Client: My target is a bacterial glutaredoxin domain-containing protein. Its site consists of loops and neighbouring stretches of helix.

Target sequence: MIIYVYSKCSTCQQAIRFLKQKKLFFTCKEILEQAPSLQELQKMFHYQNENLKKLFNTSGKLYRELQIAEKMPSLTKEDALVLLSKHGMLVKRPFFLGEGFGLVGFKEEEWNYYL

Starting minibinder: GEDFSVEEMERLKEKMAESPEWEEVDSDYDIILDDLEEAKSPEQMRRVLRKFRRVVENFRRLRRENQ

Co-folded model of the target and the binder:
Amino acid sequence: MIIYVYSKCSTCQQAIRFLKQKKLFFTCKEILEQAPSLQELQKMFHYQNENLKKLFNTSGKLYRELQIAEKMPSLTKEDALVLLSKHGMLVKRPFFLGEGFGLVGFKEEEWNYYL
Amino acid sequence: GEDFSVEEMERLKEKMAESPEWEEVDSDYDIILDDLEEAKSPEQMRRVLRKFRRVVENFRRLRRENQ
């Protein structure tokens, strides 16, 4: 299982604590150093019911600066996923890929259901 | 009061987003927006707005620590 985090992010810190308390094995990657790959983003897009907006850190600075909200109606899925793969701070975090499921953002109730 | 209105939450978020410390809590706010969209009861709404109060408290703490 893989999780992408921004190490200073409060929500990401909560997710790491949750995984450790459950004694689960996982690979942890820093999202600033390595955005999720295009293949990982395609899997998450599927797991999030093809809801493209859910993959974006919509409250983030980069989302605002690049005017992603205004561009969203004209972005293809393919262009959006490539953009996310190039800019880790655009990606909704924590970004967790399990076996047969994916989670974005930490909600303890949701995470308890899968883990 | 004890709880923010949704309008107060959005206004205060816009102010907080001007600061660099926002990056440490912006994902918490994304979760709040998701929960707000899914809230169907007054109790669920109160829970969402209490989460927002914690985000404000965390943000203010980070601001003080950076001064």

Consultant: None of these binders has been made or tested; structures and binding effects alike are predictions.

Client: Every mutation is in the binder. What does Lys13Gly/Glu24Pro/Asp34Asn do?

Consultant: Lys13 lies near the target's like-charged Arg64, Glu24 touches its Lys8 and Ser10, and Asp34 pairs with its Lys92. The trial is predicted to weaken binding, with no reliable placement. Proline may distort helix 2.

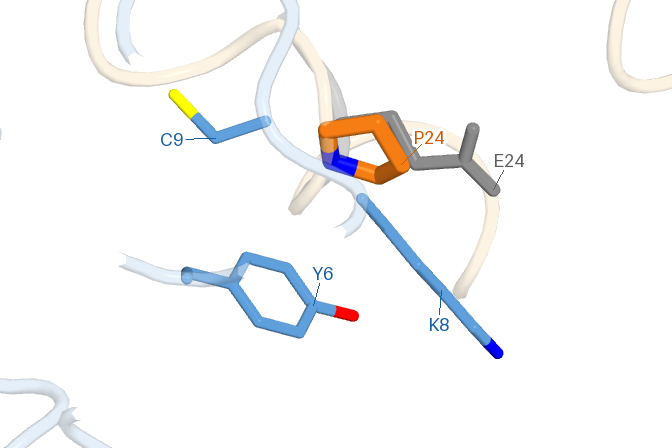
Glu24Pro near target Tyr6, Lys8 and Cys9, with the old side chain gray, the new orange and target residues blue. Only one of the repeated predictions is pictured each time, with dashes for its possible hydrogen bonds; only those that persist from model to model count as bonds in the text.

Client: And Glu14Asp/Asp34Tyr, also from the start?

Consultant: Glu14 grazes target Arg64, and Asp34 salt-bridges target Lys92. Predicted binding weakens greatly, and the pose is uncertain. Losing the charge pair may contribute.

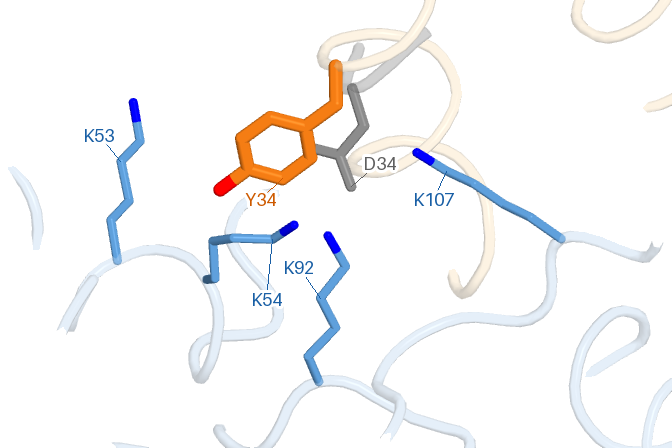
Asp34Tyr overlaid on the earlier pose, near target Lys54, Lys92 and Lys107.

Client: What about Trp22Tyr/Tyr29Gln?

Consultant: Trp22 hydrogen-bonds to the backbone of target Ser59, and Tyr29 rests against that serine. This pair is predicted to weaken binding sharply. No dependable pose shows which ring matters.

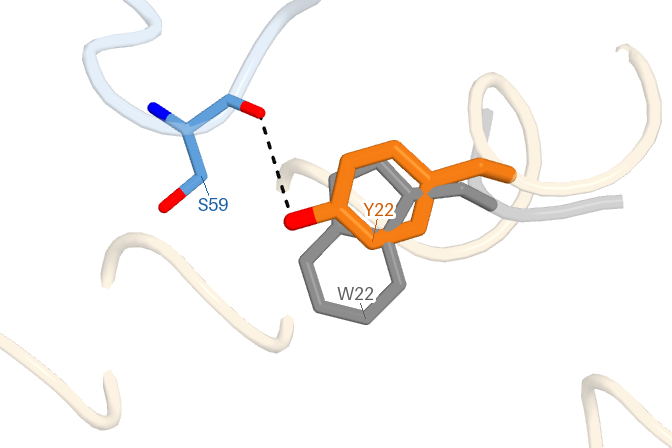
Trp22Tyr beside target Ser59.

Client: Glu23Ile/Asp26Leu/Asp28His?

Consultant: Glu23's backbone bonds to target Arg93, and Asp28 touches target Thr11. Asp26 hydrogen-bonds to the target's Asn57 and salt-bridges its Arg93. Binding is expected to weaken greatly. The placement is unresolved, but leucine cannot supply either of Asp26's polar bonds.

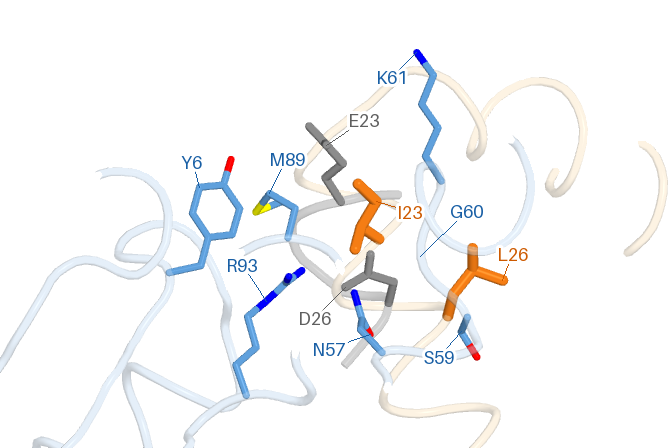
Asp26Leu and Glu23Ile overlaid on the earlier pose, near target Tyr6, Asn57 and Arg93.

Client: How does Glu24Arg/Asp26Ser/Asp28Ser/Leu33Pro fare?

Consultant: The three acids contact target Lys8, Arg93 and Thr11 respectively, while Leu33 brushes target Ser59. Modelled binding is far weaker, without a settled pose. Stripping acids beside a basic surface and putting proline in a helix could both hurt.

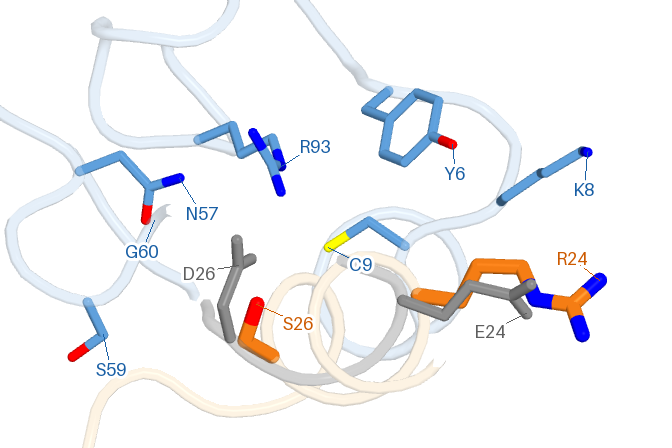
Asp26Ser and Glu24Arg overlaid on the earlier pose, near target Lys8, Asn57 and Arg93.

Client: And Glu24Tyr/Asp26His/Asp35Val?

Consultant: Glu24 lies against target Lys8, while Asp26 and Asp35 pair with target Arg93 and Lys107. The set is predicted to weaken binding severely. Its geometry is uncertain, though lost salt bridges are a plausible cause.

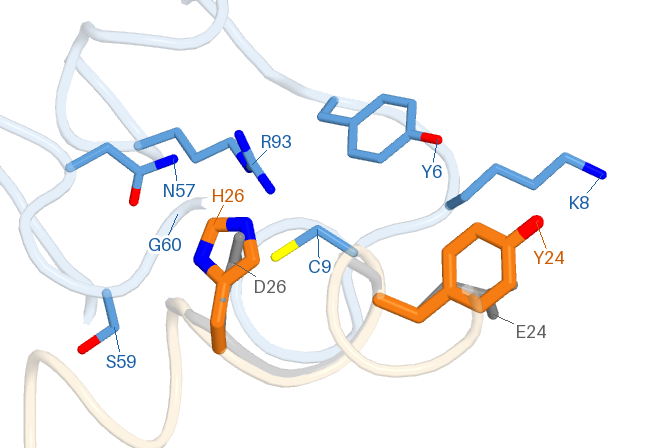
Asp26His and Glu24Tyr near target Lys8, Asn57 and Arg93.

Client: What of Glu14Trp/Tyr29Ser?

Consultant: Glu14, in helix 1, scarcely reaches target Arg64, and Tyr29 leans on target Ser59. Computed binding weakens greatly, with no trustworthy pose to explain why.

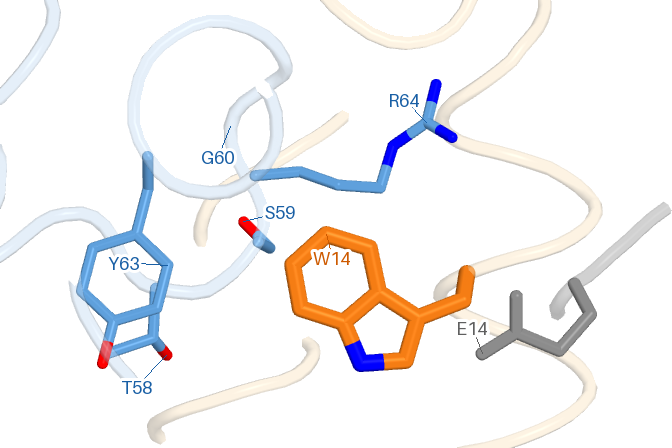
Glu14Trp near target Ser59, Tyr63 and Arg64.

Client: Ala17Asp/Asp28Leu/Asp30Thr?

Consultant: Ala17 skims the target's Arg64, Asp28 touches its Thr11, and Asp30 hydrogen-bonds to its Thr58 and Ser59. Binding is predicted to weaken heavily, so the start remains the running best. No clear pose emerges; threonine may fit that loop less well than a carboxylate, which can accept several hydrogen bonds.

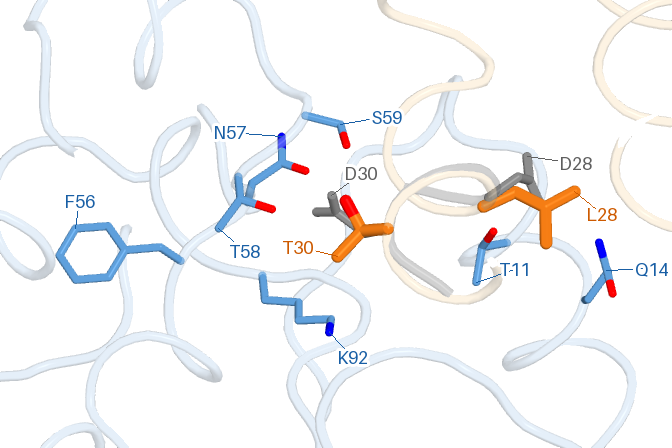
Asp30Thr and Asp28Leu overlaid on the earlier pose, near target Thr11, Thr58 and Ser59.

Client: What about Lys13Ala/Glu14Ala/Ile31Asp?

Consultant: Lys13 and Glu14 sit near target Arg64, and Ile31 rests on target Lys107. This is predicted to strengthen binding and becomes the running best. Asp31 salt-bridges the target's Lys92, touches its Gly105 and bonds to its Phe106 backbone, while neither alanine keeps a steady contact. Binder Asp30 and Asp34 gain bridges to target Lys92 and Lys54 respectively, though binder Tyr29 loses its packing. Better charge matching probably helps, but the mutations share the credit.

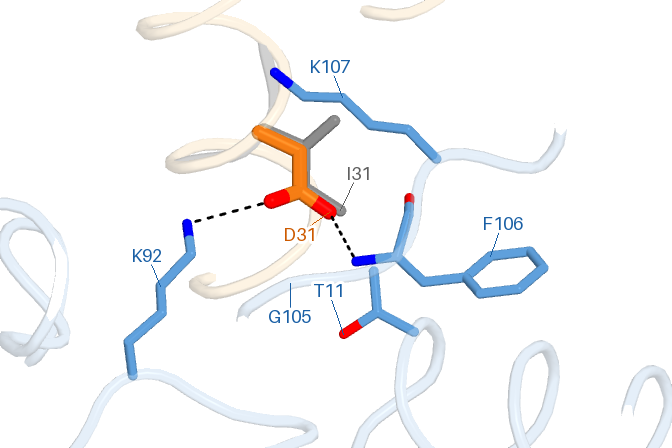
Ile31Asp near target Lys92, Gly105, Phe106 and Lys107.

Client: On that design, Glu23Lys/Glu38Tyr?

Consultant: Glu23's backbone bonds to target Arg93, and Glu38 grazes target Lys107. Predicted binding weakens. Lys23 keeps the bond and touches target Tyr6 and Met89, while Tyr38 has no steady partner. Binder Asp34 switches from target Lys92 to Lys107, and binder Ser27 loses a bond to Arg93. A more positive binder may suit this site less well.

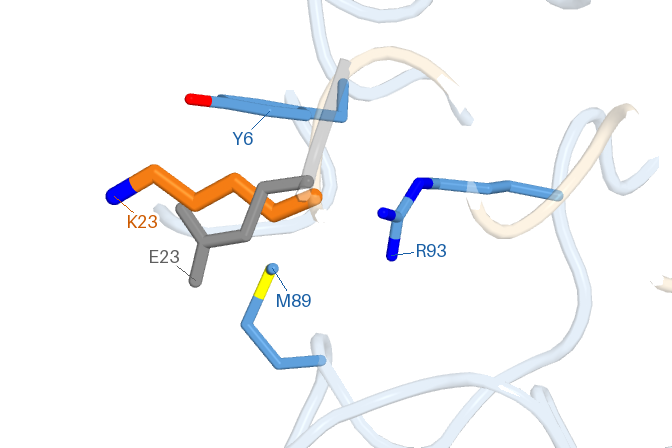
Glu23Lys near target Tyr6, Met89 and Arg93.

Client: Glu24Trp/Ser27Tyr/Asp30Thr/Asp35Glu?

Consultant: Glu24 meets the target's Lys8 and Ser10, Ser27 its Thr11 and Arg93, Asp30 its Thr58, Ser59 and Lys92, and Asp35 its Lys107. Together these are predicted to weaken binding greatly, leaving the pose in doubt. Crowding at position 27 or losing Asp30's network could be responsible.

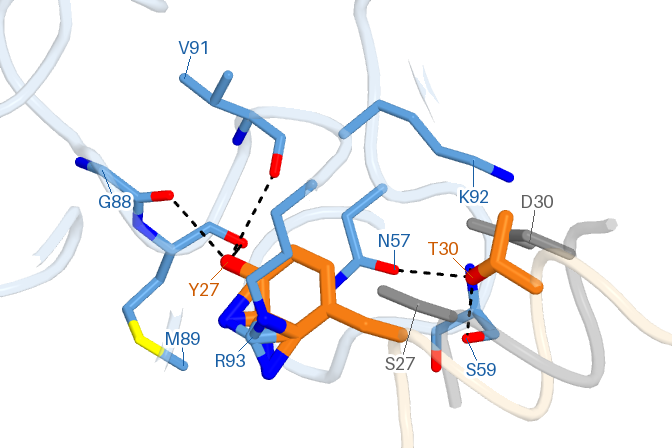
Asp30Thr and Ser27Tyr near target Ser59, Lys92 and Arg93.

Client: How about Asp26Glu/Asp31Gln?

Consultant: Asp26 holds target Asn57 and Arg93, and Asp31 holds target Lys92 and Phe106. Binding is expected to weaken. Glu26 keeps both partners and reaches the backbone of target Lys61; Gln31 keeps the Phe106 bond but loses the salt bridge. Binder Glu23 and Glu24 lose backbone bonds despite gaining other contacts, so the longer side chains may shift the helix.

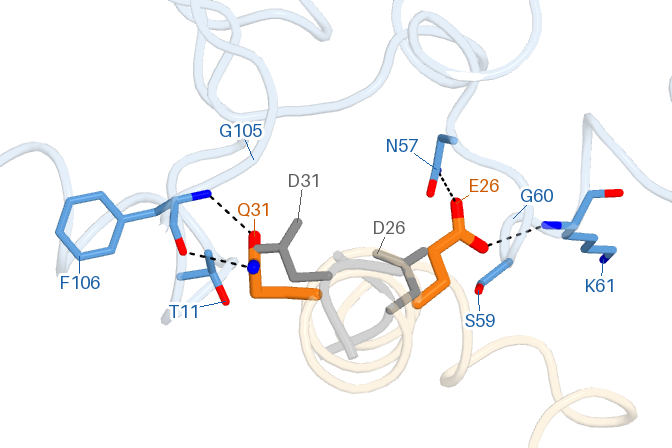
Asp26Glu and Asp31Gln near target Asn57, Lys61 and Phe106.

Client: And Asp26Leu/Leu33Ser?

Consultant: Asp26 bonds to target Asn57 and Arg93, whereas Leu33 only brushes target Ser59. Modelled binding weakens sharply, with no reliable arrangement. Losing Asp26's bonds seems the likelier cause, though it is not isolated.

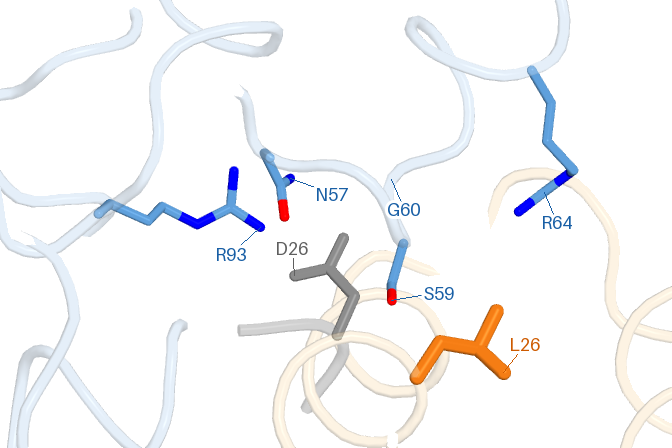
Asp26Leu overlaid on the earlier pose, near target Asn57, Ser59 and Arg93.

Client: What does Glu23Val/Glu65Ala do?

Consultant: Glu23 bonds through its backbone to target Arg93; Glu65, in helix 3, has no lasting contact. The pair is predicted to strengthen binding and is carried forward. Val23 keeps the bond and nestles against target Tyr6, a plausible hydrophobic gain, while Ala65 stays unengaged. Binder Ser27 trades a bond to Arg93 for one to target Thr11, and binder Asp28 loses its bond to Thr11's backbone.

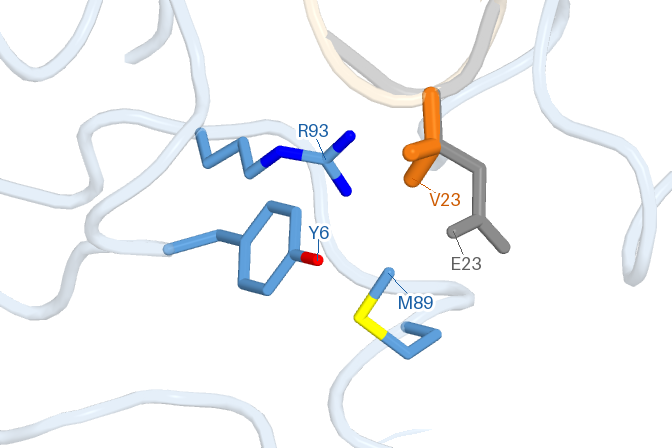
Glu23Val near target Tyr6, Met89 and Arg93.

Client: Then Val23Glu/Ser27Ala/Asp28Gly/Val48Pro?

Consultant: Val23 contacts the target's Tyr6 and Arg93, Ser27 its Thr11 and Arg93, and Asp28 its Ser10 and Thr11. Val48, in helix 3, has no steady partner. Predicted binding strengthens, giving a new running best. The restored Glu23 touches target Met89, Ala27 sits against Thr11, and Gly28's backbone bonds to Thr11. Binder Glu24 adds a backbone bond to Ser10, and Pro48 remains unengaged. Small side chains may let helix 2 settle closer, but no single mutation can be credited.

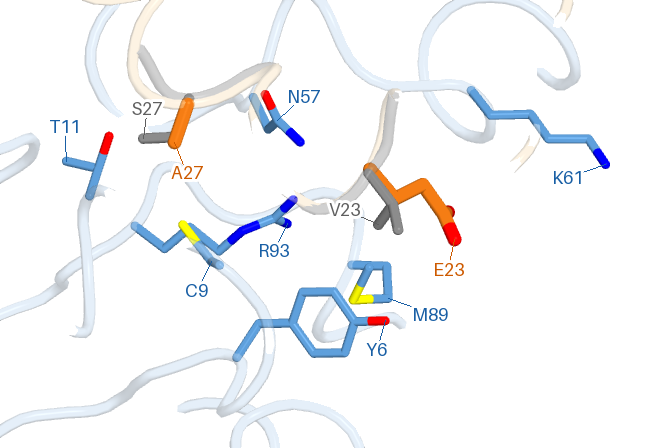
Ser27Ala and Val23Glu near target Thr11, Met89 and Arg93.

Client: From there, Glu24Gly/Asp26Pro/Tyr29Gln/Asp34Asn?

Consultant: Glu24 meets the target's Lys8 and Ser10, Asp26 its Asn57 and Arg93, and Asp34 its Lys54 and Lys92; Tyr29 skims its Ser59. This is predicted to weaken binding greatly, and the placement is unclear. Salt-bridging acids disappear, and glycine and proline may unsettle the helix.

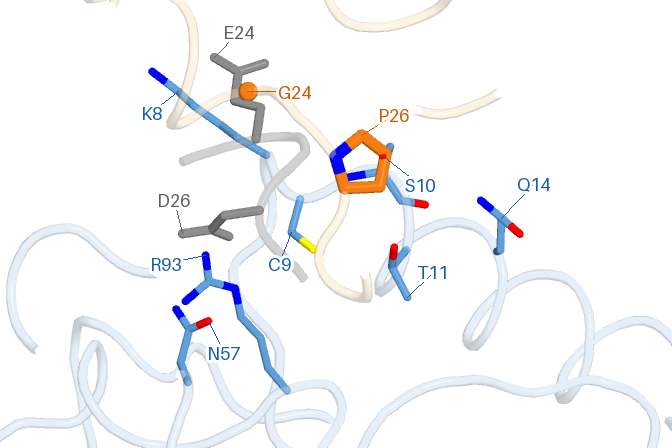
Glu24Gly and Asp26Pro overlaid on the earlier pose, near target Lys8, Ser10, Asn57 and Arg93.

Client: Glu10Lys/Ala27Ser/Gly28Asp/Asp31Glu?

Consultant: Glu10 has no steady contact, Ala27 and Gly28 meet target Thr11, and Asp31 engages target Lys92, Gly105 and Phe106. Computed binding is far weaker. Lys10 stays unengaged, Ser27 still touches Thr11, and Asp28 adds bonds to target Ser10, Thr11 and Gln14. Glu31 bridges target Lys92 and Lys107 but loses Phe106. Binder Glu24 loses a Ser10 bond, and binder Asp34 its bridge to target Lys54. The extra bulk may cost more than the new bonds repay.

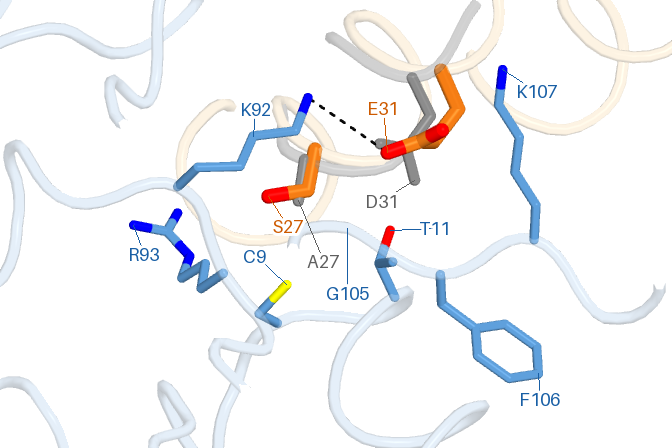
Asp31Glu and Ala27Ser near target Thr11, Lys92, Phe106 and Lys107.

Client: What about Asp31Met/Leu33Lys?

Consultant: Asp31 bonds to target Lys92 and Phe106, and Leu33 grazes target Ser59. The trial is predicted to weaken binding. Met31 lies against target Gly105 and Lys107, and Lys33 hydrogen-bonds to target Thr58 and Ser59, apparently too little to replace the aspartate's bonds.

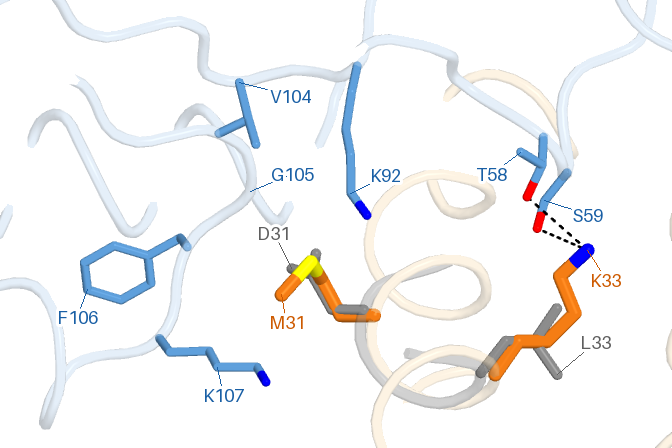
Asp31Met and Leu33Lys near target Thr58, Ser59, Gly105 and Lys107.

Client: Which design is best overall?

Consultant: The one carrying Lys13Ala/Glu14Ala/Ser27Ala/Asp28Gly/Ile31Asp/Val48Pro/Glu65Ala. It is predicted to bind far more strongly than the start, with a confidently modelled interface.

Its sequence: GEDFSVEEMERLAAKMAESPEWEEVDAGYDDILDDLEEAKSPEQMRRPLRKFRRVVENFRRLRRANQ

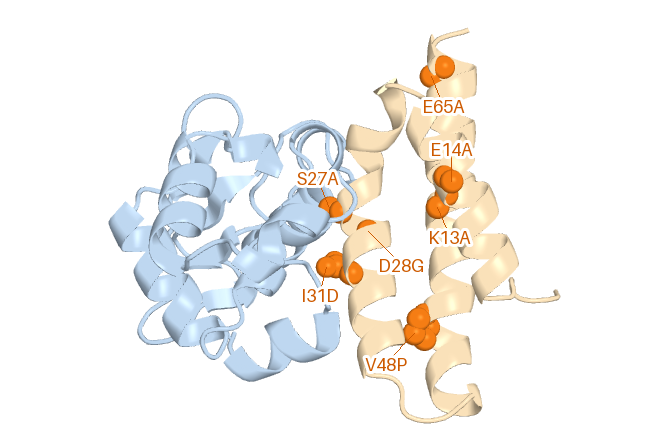
The final complex, with the target pale blue, the binder pale orange and side chains that differ from the start as orange spheres.

Client: So what does this target want?

Consultant: The predictions favor an acidic helix 2. Binder Asp26 engages the target's Asn57 and Arg93, Asp30 its Thr58, Ser59 and Lys92, Asp31 its Lys92 and Phe106 backbone, Asp34 its Lys54 and Lys92, and Asp35 its Lys107. They also favor small residues at binder positions 27 and 28 against target Thr11, while keeping binder Trp22, Glu24 and Tyr29. Position 23 bonds through its backbone and accommodates glutamate or valine.

They argue against neutralizing or lengthening those aspartates, or putting proline in helix 2. Since every trial combines mutations, each preference remains an inference.